Scientist: The starting design is an antibody Fv against the thylakoid-associated protein slr0729 from Synechocystis.

Target: MTSTTPEIEALAADIGEQIAIDVAKWNLFLAEAHLHIPLAERVYPLLEKDELGRAGVEAALKDLSVAIGGGKVNISLLDALSSTMVNRLLTLLEEYQSKNF

Starting design: VH: QVQLVQSGAEVKKPGASVKVSCKASGYTYTTTFIHWVRQAPGQGLEWMGRIHVKDGVTKYAPRLQDRVTMTRDTSTSTVYMELSSLRSEDTAVYYCARRSDYRSGTMGYWGQGTTVTVSS VL: DVVMTQSPLSLPVTLGQPASISCKSSQSLLLSDGSSSLNWFQQRPGQSPRRLIYEASKRASGVPDRFSGSGSGTDFTLKISRVEAEDVGVYYCMQKLKDLITFGQGTRLEIK

In silico complex, binder last:
Amino acid sequence: MTSTTPEIEALAADIGEQIAIDVAKWNLFLAEAHLHIPLAERVYPLLEKDELGRAGVEAALKDLSVAIGGGKVNISLLDALSSTMVNRLLTLLEEYQSKNF
Amino acid sequence: QVQLVQSGAEVKKPGASVKVSCKASGYTYTTTFIHWVRQAPGQGLEWMGRIHVKDGVTKYAPRLQDRVTMTRDTSTSTVYMELSSLRSEDTAVYYCARRSDYRSGTMGYWGQGTTVTVSS
Amino acid sequence: DVVMTQSPLSLPVTLGQPASISCKSSQSLLLSDGSSSLNWFQQRPGQSPRRLIYEASKRASGVPDRFSGSGSGTDFTLKISRVEAEDVGVYYCMQKLKDLITFGQGTRLEIK
């Protein structure tokens, strides 16, 4: 059982309802994919340390896996998101940081 | 190389306002915080607040929030700190500061400082 | 408010000898990844502050390895293994939790 702070859970909720997997015929929000909390946990330190940037966000996305093909193939979350979704995530994080840090 | 260049020294009377500028040059004018820190003669450092350059959202130290205003002009890569209702104890060197890169934390780059003298 | 308390406030040191400066915070500075949001700055006479240490123990670029930081949570230490003449100045700890920043009072290091 992970210990997740209310701040991480709040960020995860924002991520999970705004960012969607966009691979071929899929369109699935990260909350539905159960990836919003793991992603929030990886990007939240970037906000705390004032280290937010595209490279760090893409590294966090690359560190998470998405199973496709009935679980037979894994791709990174970075590969599962369109460039539009990656840009939206970066903007969401920038706005969250501006408001809360 | 990033440089923070501040406006020149100011002499003000009590009750006036002062507006100090901080211009970023080099790379990265984008999503980052610019902090303002002051230092009275012979005293320690006091954080005044910060501004998020991209959207202009500010946070101020509670002790100063009634008198300080920070703004930015993204077209010139310049932020401003204005302190109103000046008192003699506001005599200080005023610094702007920002992070130096993604892996070196807060306030890695500092401006040269702006001396503000408040005297009658 | 998070209060940062440094000791000693004045630190005369013999050239070539070690120096140690303590910083204590009124609240835990632990971040979500277990690191601590504690920074050390050096201000030489007549100069802008210069960052030495971030995340309690990581040296900033260009900082000599005779400077080291340690501690976690609420208790932190800056050490200089062998003080050199150029180390004269005032040393500040600084905390950044979320949206507020506070500095310690400063420790003046002098060669005796």
């Amino acid at each position: 059982m992970t210990s997740t702070t209310p701040e991480i859970e709040a960020l995860a909720a924002d991520i999970g309802e705004q960012i969607a997997i966009d691979v071929a015929k899929w369109n699935l929000f990260l909350a539905e994919a159960h990836l919003h909390i793991p992603l929030a946990e990886r990007v939240y330190p970037l906000l705390e340390k004032d280290e937010l940037g595209r490279a760090g966000v893409e590294a966090a996305l690359k560190d998470l896996s998405v199973a496709i093909g009935g679980g037979k193939v894994n791709i990174s979350l970075l590969d599962a998101l369109s460039s539009t979704m990656v840009n939206r995530l970066l903007t969401l994080l920038e706005e969250y940081q501006s408001k809360n840090f | 190389q990033v440089q923070l260049v501040q406006s020149g020294a100011e002499v003000k009377k009590p009750g006036a306002s002062v507006k100090v500028s901080c211009k970023a040059s080099g790379y990265t004018y984008t999503t980052t915080f610019i902090h303002w820190v002051r230092q009275a003669p012979g005293q320690g450092l006091e954080w005044m607040g910060r501004i998020h350059v991209k959207d202009g959202v500010t946070k101020y130290a509670p002790r100063l929030q009634d008198r300080v205003t920070m703004t930015r002009d993204t077209s010139t890569s310049t932020v401003y700190m204005e302190l109103s209702s000046l008192r003699s104890e506001d005599t200080a060197v005023y610094y702007c500061a920002r992070r130096s890169d993604y892996r070196s934390g807060t306030m890695g780059y500092w401006g040269q400082g702006t001396t503000v003298t408040v005297s009658s | 408010d998070v209060v940062m308390t440094q000791s000693p406030l004045s630190l005369p040191v013999t050239l070539g000898q070690p120096a140690s400066i303590s910083c204590k915070s009124s609240q835990s500075l632990l971040l979500s990844d277990g690191s601590s949001s504690l920074n050390w700055f050096q201000q030489r006479p007549g100069q802008s502050p210069r960052r030495l240490i971030y995340e309690a123990s990581k040296r900033a670029s260009g900082v000599p390895d005779r400077f080291s930081g340690s501690g976690s949570g609420t208790d932190f230490t800056l050490k200089i293994s062998r003080v050199e003449a150029e180390d004269v100045g005032v040393y500040y700890c600084m905390q950044k939790l979320k949206d507020l920043i506070t500095f310690g009072q400063g420790t003046r290091l002098e060669i005796k």

How does it sit?

Colleague: Every structure and effect here comes from comparing computed models, not from measurement. H: and L: mark the binder's heavy and light chains, target residues have no prefix, and numbering is sequential along each chain. The first two heavy-chain loops cover the target's end, from Glu94 to Phe101. The third, with the light chain, meets the charged stretch from Glu48 to Glu51.

Scientist: The first trial puts isoleucine in place of H:Val57, which grazes Ser98, and glutamine in place of L:Asp33, which touches Pro45 and salt-bridges Lys49. Is the variant a stronger or weaker binder?

Colleague: Far weaker, by prediction, with no reliable placement. Losing the charge pair may matter. The starting design remains the parent, our best so far.

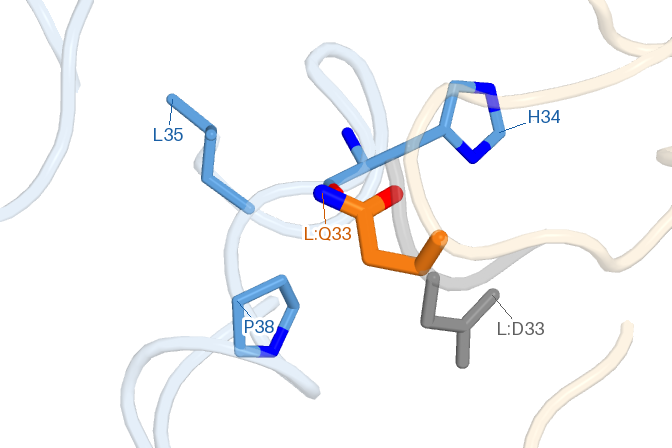
Glutamine in place of L:Asp33, parent overlaid on the variant's pose, with the old side chain gray, the new orange, and target His34, Leu35 and Pro38 blue. Only one of the repeated predictions is pictured each time, with dashes for its possible hydrogen bonds; some don't hold up in repeat predictions, and the text doesn't count them.

Scientist: Take that isoleucine with glycine in place of L:Asp99, which rests against Phe101. Would this bind less well than the parent?

Colleague: No, about as well in the models, so the parent stays. Glycine only brushes Phe101, whose backbone gains a hydrogen bond from H:Lys59. Isoleucine seems tolerable here, casting suspicion on the earlier glutamine.

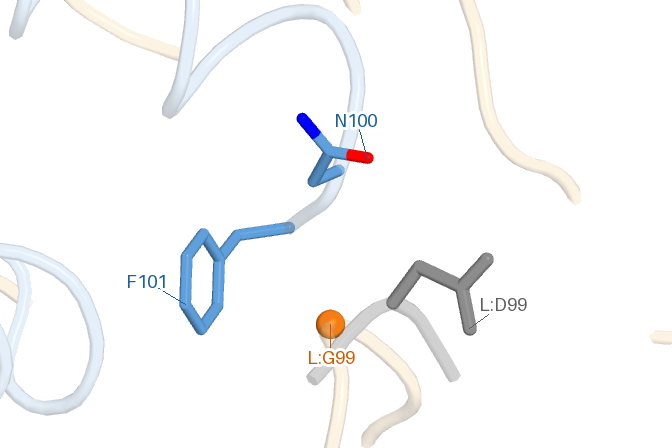
Glycine in place of L:Asp99, beside Asn100 and Phe101.

Scientist: Now tyrosine replaces H:Val57 and serine replaces H:Arg99, which salt-bridges Asp50 and hydrogen-bonds the backbones of Asp50 and Leu52. Is binding preserved, improved or reduced?

Colleague: Predicted binding is greatly reduced, and no dependable pose emerges. Serine lacks arginine's reach and charge, a plausible cause, though tyrosine's bulk could contribute.

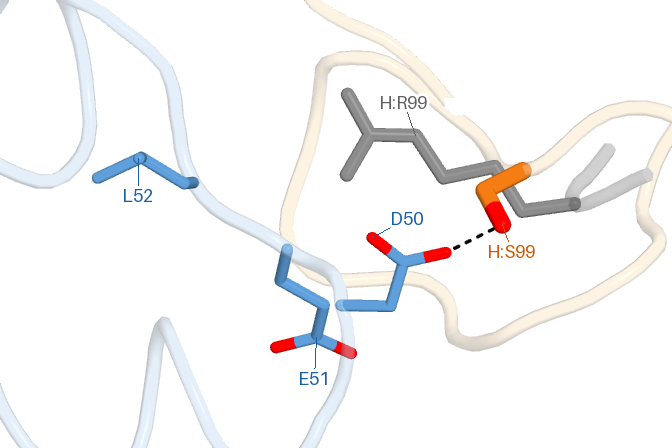
Serine in place of H:Arg99, with Asp50, Glu51 and Leu52.

Scientist: Consider phenylalanine in place of H:His52, against Ser98, and proline in place of H:Arg103, which skims Glu51. Is it true that this binds more poorly?

Colleague: No, it is predicted to bind more strongly and becomes the parent. Phenylalanine still meets Ser98, proline makes no lasting contact, and H:Ser104 gains a hydrogen bond to Asp50's backbone. Proline may steady the loop, but neither substitution is isolated.

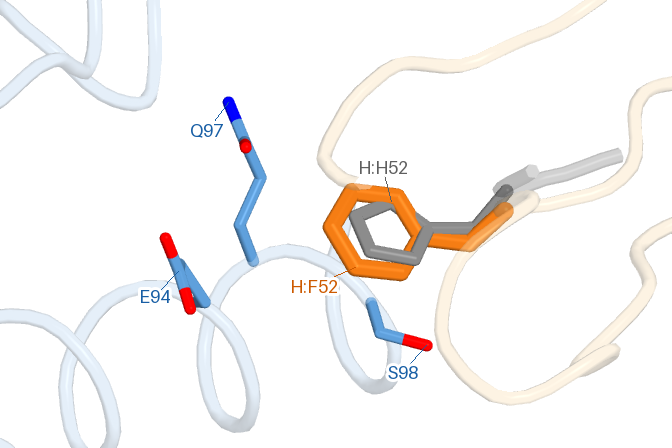
Phenylalanine in place of H:His52, near Glu94, Gln97 and Ser98.

Scientist: Should I prioritize leucine in place of H:Met107, which has no steady target contact, with glycine in place of L:Asp99, against Phe101?

Colleague: Yes, computed binding rises slightly, and both carry forward. Contact with Phe101 loosens, while L:Lys96 gains a hydrogen bond to Glu48's backbone. Leucine also stays off the target, so any contribution is probably indirect.

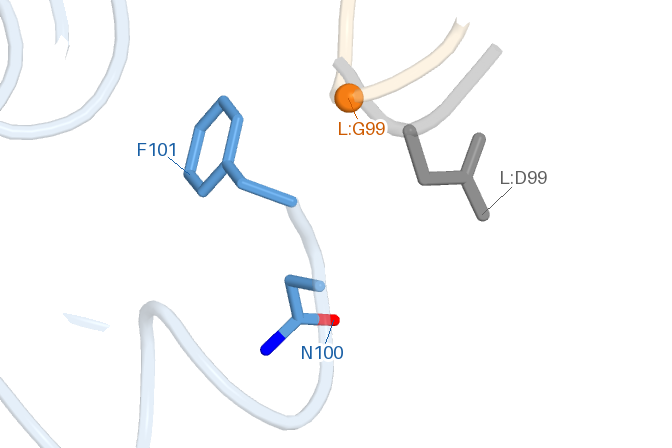
Glycine in place of L:Asp99, near Asn100 and Phe101.

Scientist: How does histidine in place of H:Phe52, on Ser98, look alongside glutamine in place of L:Asp33, Lys49's partner?

Colleague: Poor; modelled binding deteriorates. Histidine keeps Ser98 and glutamine keeps Pro45, but the salt bridge disappears, again suggesting that L:33 needs its negative charge.

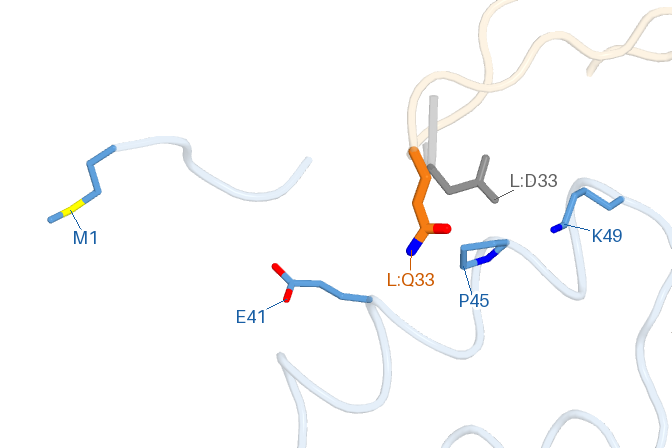
Glutamine in place of L:Asp33, near Pro45 and Lys49.

Scientist: Pair that histidine with methionine in place of H:Phe33, which lies against Gln97, Ser98 and Phe101. Stronger or weaker?

Colleague: Neither; it is predicted about on par with the parent, which stays. Methionine retains only Gln97, but new contacts from H:Lys59 and H:Tyr102 may compensate.

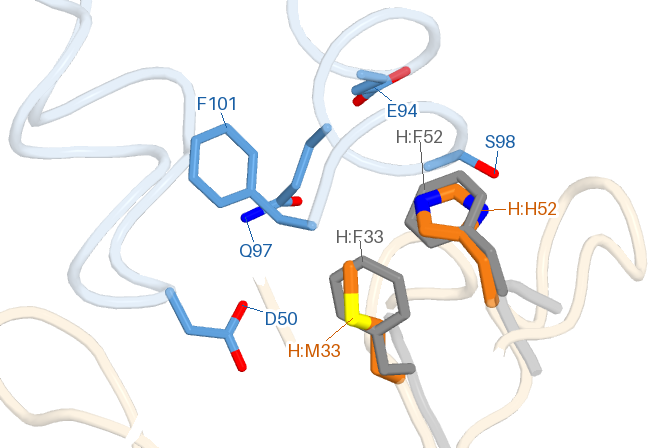
Methionine in place of H:Phe33 and histidine in place of H:Phe52, near Gln97, Ser98 and Phe101.

Scientist: Glycine replaces H:Ser104, which bonds to Asp50's backbone and touches Glu51, and proline replaces L:Lys98, which salt-bridges Glu7. Would that bind less well?

Colleague: Yes, slightly, by prediction. Glycine's backbone bonds to Glu51 and proline meets Phe101. Losing the Glu7 bridge and L:Lys96's bond to Glu48 may outweigh those gains.

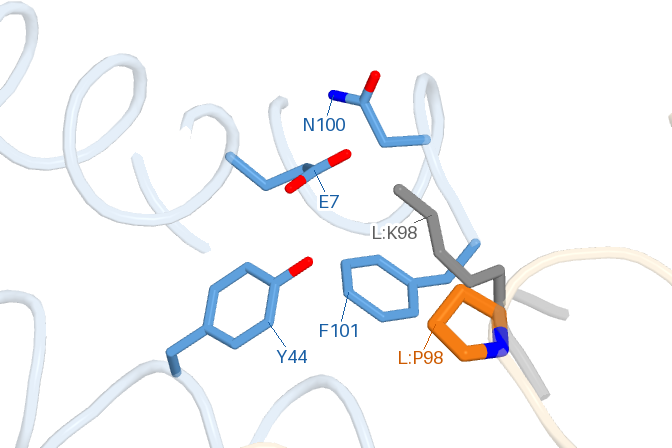
Proline in place of L:Lys98, with Glu7, Tyr44 and Phe101.

Scientist: Histidine replaces L:Leu31, which leans on Glu48 and Lys49, and aspartate replaces L:Ser35, which hardly reaches Lys49. Is binding preserved, improved or reduced?

Colleague: Reduced, in the models. Histidine keeps both contacts and aspartate salt-bridges Lys49, but L:Glu55 loses its own bridge there. The added acid apparently just exchanges one partner for another.

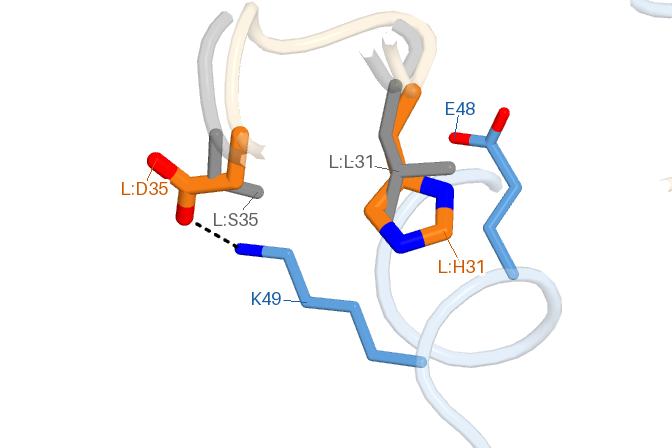
Histidine in place of L:Leu31 and aspartate in place of L:Ser35, beside Glu48 and Lys49.

Scientist: Next, serine replaces H:Thr31, on Glu94; histidine replaces H:Phe52, on Ser98; glycine replaces H:Ser104, at Asp50 and Glu51; and phenylalanine replaces H:Thr106, which grazes Lys49 and Asp50. Is it fair to expect poorer binding?

Colleague: No, predicted binding is slightly stronger, making this the parent. Serine and histidine keep their predecessors' contacts, glycine's backbone bonds to Glu51, and both H:Phe106 and H:Phe33 settle against Asp50. Closer packing there may help, though no single substitution can take the credit.

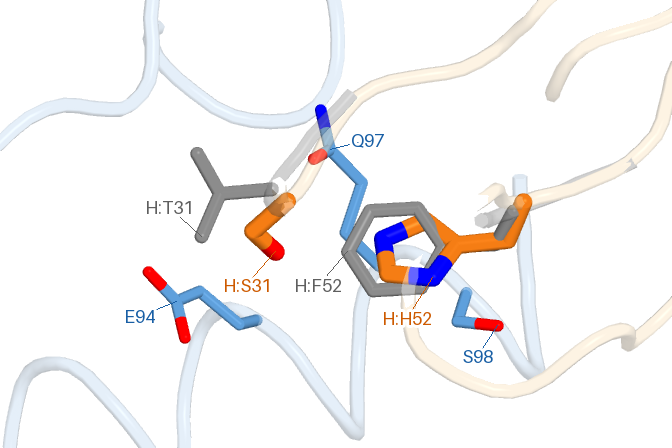
Histidine in place of H:Phe52 and serine in place of H:Thr31, near Glu94, Gln97 and Ser98.

Scientist: Should I prioritize phenylalanine in place of H:His52, on Ser98, with asparagine in place of H:Asp55, which hydrogen-bonds that serine?

Colleague: No particular reason; computed binding is essentially unchanged, and the parent stays. Asparagine keeps the bond and phenylalanine also reaches Glu94, perhaps offsetting H:Arg99's lost contacts from Asp50 to Leu52.

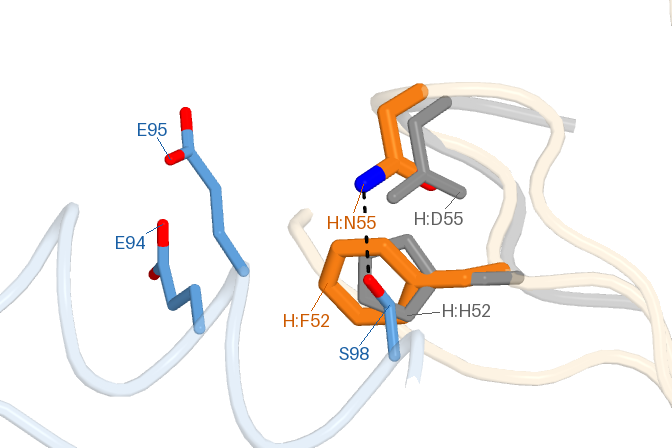
Phenylalanine in place of H:His52 and asparagine in place of H:Asp55, near Glu94 and Ser98.

Scientist: Lysine replaces H:Ser31, on Glu94; arginine replaces H:Pro103, skimming Glu51; phenylalanine replaces L:Leu31, on Glu48 and Lys49; and valine replaces L:Gly99, skimming Phe101. How does that look?

Colleague: Very poor; predicted binding deteriorates sharply and the pose changes. Lysine meets Glu48, arginine salt-bridges Asp14, phenylalanine lies on Glu95, Ser98 and Lys99, and valine finds no steady partner. These larger side chains may not fit the original arrangement together.

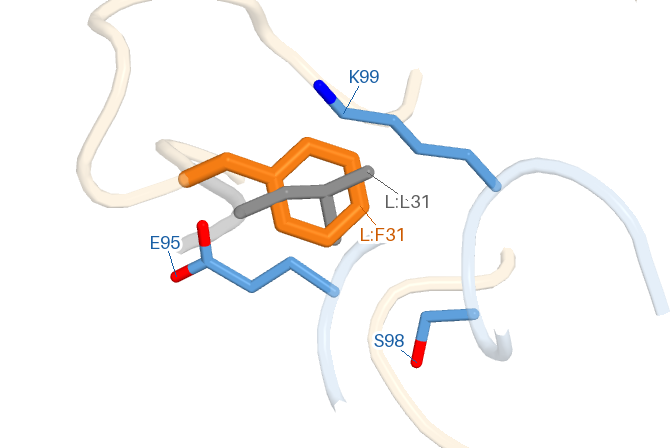
Phenylalanine in place of L:Leu31, parent overlaid on the variant's pose, with Glu95, Ser98 and Lys99.

Scientist: Take asparagine in place of H:Ser31, on Glu94, and tryptophan in place of H:Arg50, which hydrogen-bonds the backbones of Ser98 and Phe101. Stronger or weaker?

Colleague: Weaker, by prediction. Asparagine keeps Glu94, but tryptophan only brushes arginine's partners. Its rigid ring probably cannot reproduce those hydrogen bonds.

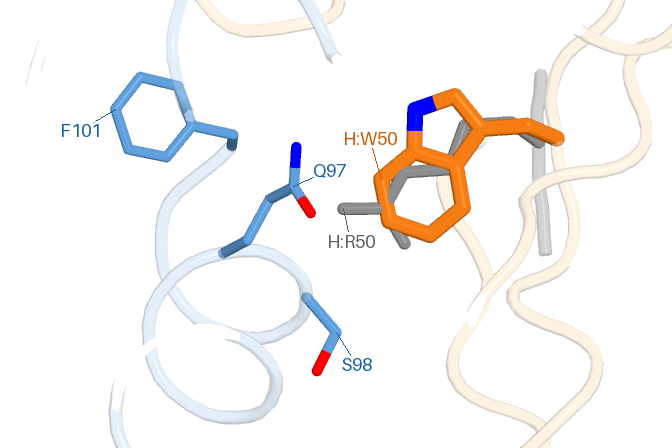
Tryptophan in place of H:Arg50, near Gln97, Ser98 and Phe101.

Scientist: Methionine replaces H:Phe33, against Asp50, Gln97 and Ser98; asparagine replaces H:Asp55, bonded to Ser98; isoleucine replaces H:Val57, grazing Ser98; and serine replaces H:Gly104, bonded to Glu51. Would this bind less well?

Colleague: Yes, far less well in the models. Methionine keeps only Gln97, asparagine and serine maintain hydrogen bonds, and isoleucine presses on Ser98 and Lys99. Each residue appears tolerable in some earlier design, so the combination may be responsible.

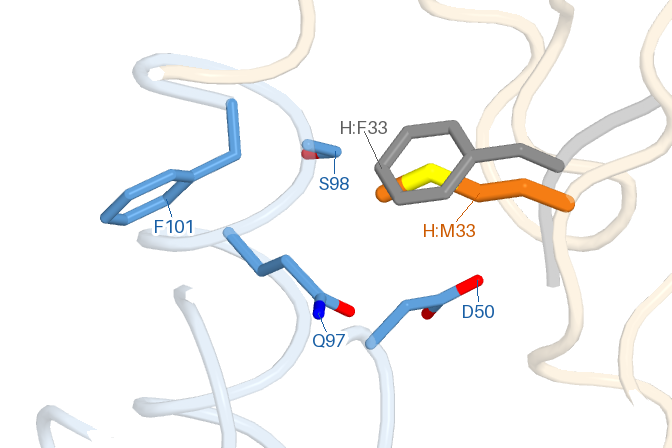
Methionine in place of H:Phe33, with Asp50, Gln97 and Ser98.

Scientist: With just asparagine in place of H:Asp55 and isoleucine in place of H:Val57, both at Ser98, is binding preserved, improved or reduced?

Colleague: Predicted binding is reduced. Asparagine keeps its bond and isoleucine meets Ser98 and Lys99, but H:His52 loses Ser98, possibly through crowding. The smaller drop suggests that the previous trial's methionine, serine or both add harm.

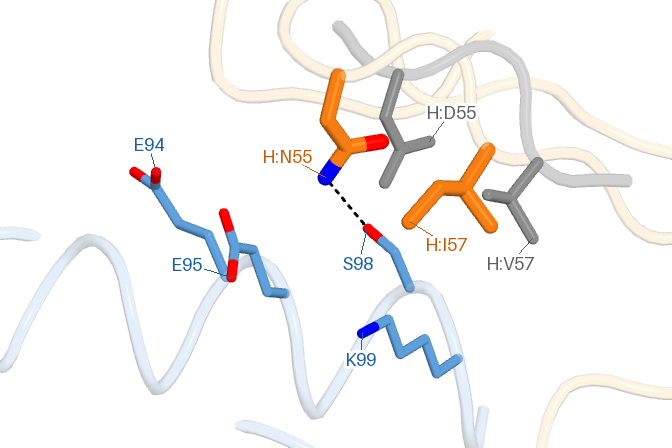
Asparagine in place of H:Asp55 and isoleucine in place of H:Val57, near Ser98 and Lys99.

Scientist: Leucines replace H:Arg50, bonded to Ser98 and Phe101, and H:Val57, grazing Ser98. Is it true that this binds more poorly?

Colleague: Yes, far more poorly, as modelled. H:Leu57 contacts Ser98 and Lys99, but H:Leu50 holds nothing steadily. Its side chain cannot donate hydrogen bonds, again suggesting that arginine matters.

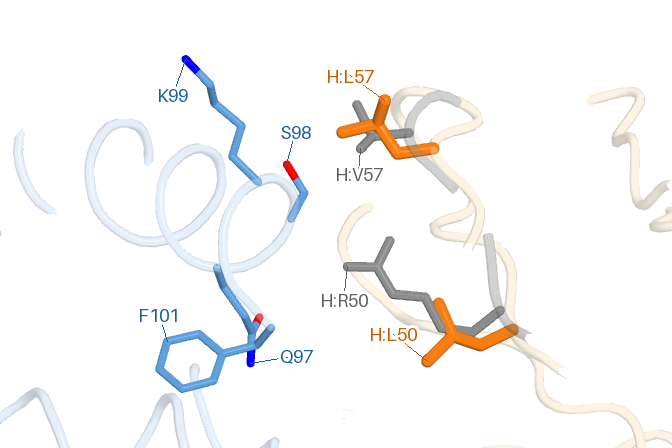
Leucines in place of H:Arg50 and H:Val57, with Ser98, Lys99 and Phe101.

Scientist: Which design comes out best?

Colleague: The current parent, predicted to bind far better than the start, with a confidently modelled interface. It carries H:Ser31, H:Pro103, H:Gly104, H:Phe106, H:Leu107 and L:Gly99.

Final design: VH: QVQLVQSGAEVKKPGASVKVSCKASGYTYTSTFIHWVRQAPGQGLEWMGRIHVKDGVTKYAPRLQDRVTMTRDTSTSTVYMELSSLRSEDTAVYYCARRSDYPGGFLGYWGQGTTVTVSS VL: DVVMTQSPLSLPVTLGQPASISCKSSQSLLLSDGSSSLNWFQQRPGQSPRRLIYEASKRASGVPDRFSGSGSGTDFTLKISRVEAEDVGVYYCMQKLKGLITFGQGTRLEIK

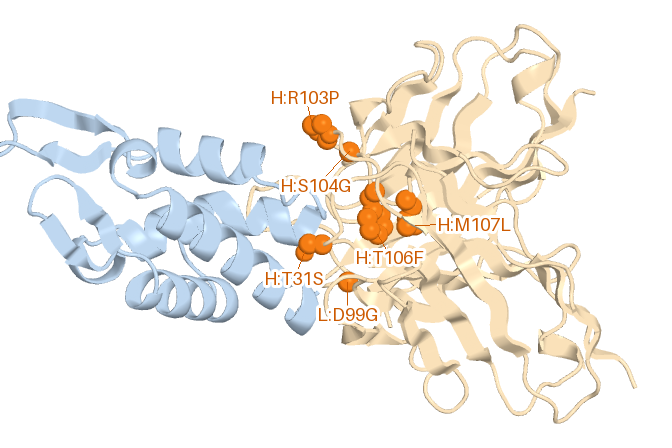
The final complex, target pale blue and binder pale orange, with side chains that differ from the start as orange spheres.

Scientist: What does this target want from a binder?

Colleague: The predictions favor long, positive hydrogen-bond donors facing exposed backbone: H:Arg50 at Ser98 and Phe101, and H:Arg99 along Asp50 to Leu52. They favor complementary charges, with L:Asp33 and L:Glu55 at Lys49, H:Lys54 at Glu94 and L:Lys98 at Glu7. Packing comes from L:Leu31 over Glu48 and Lys49, and from H:Phe33 and H:Phe106 at Asp50, while H:52 accepts histidine or phenylalanine.

They disfavor replacing either arginine, neutralizing L:Asp33, enlarging several side chains at once, or combining H:Asn55 with H:Ile57. Because every trial changes several residues, each single-position preference remains an inference.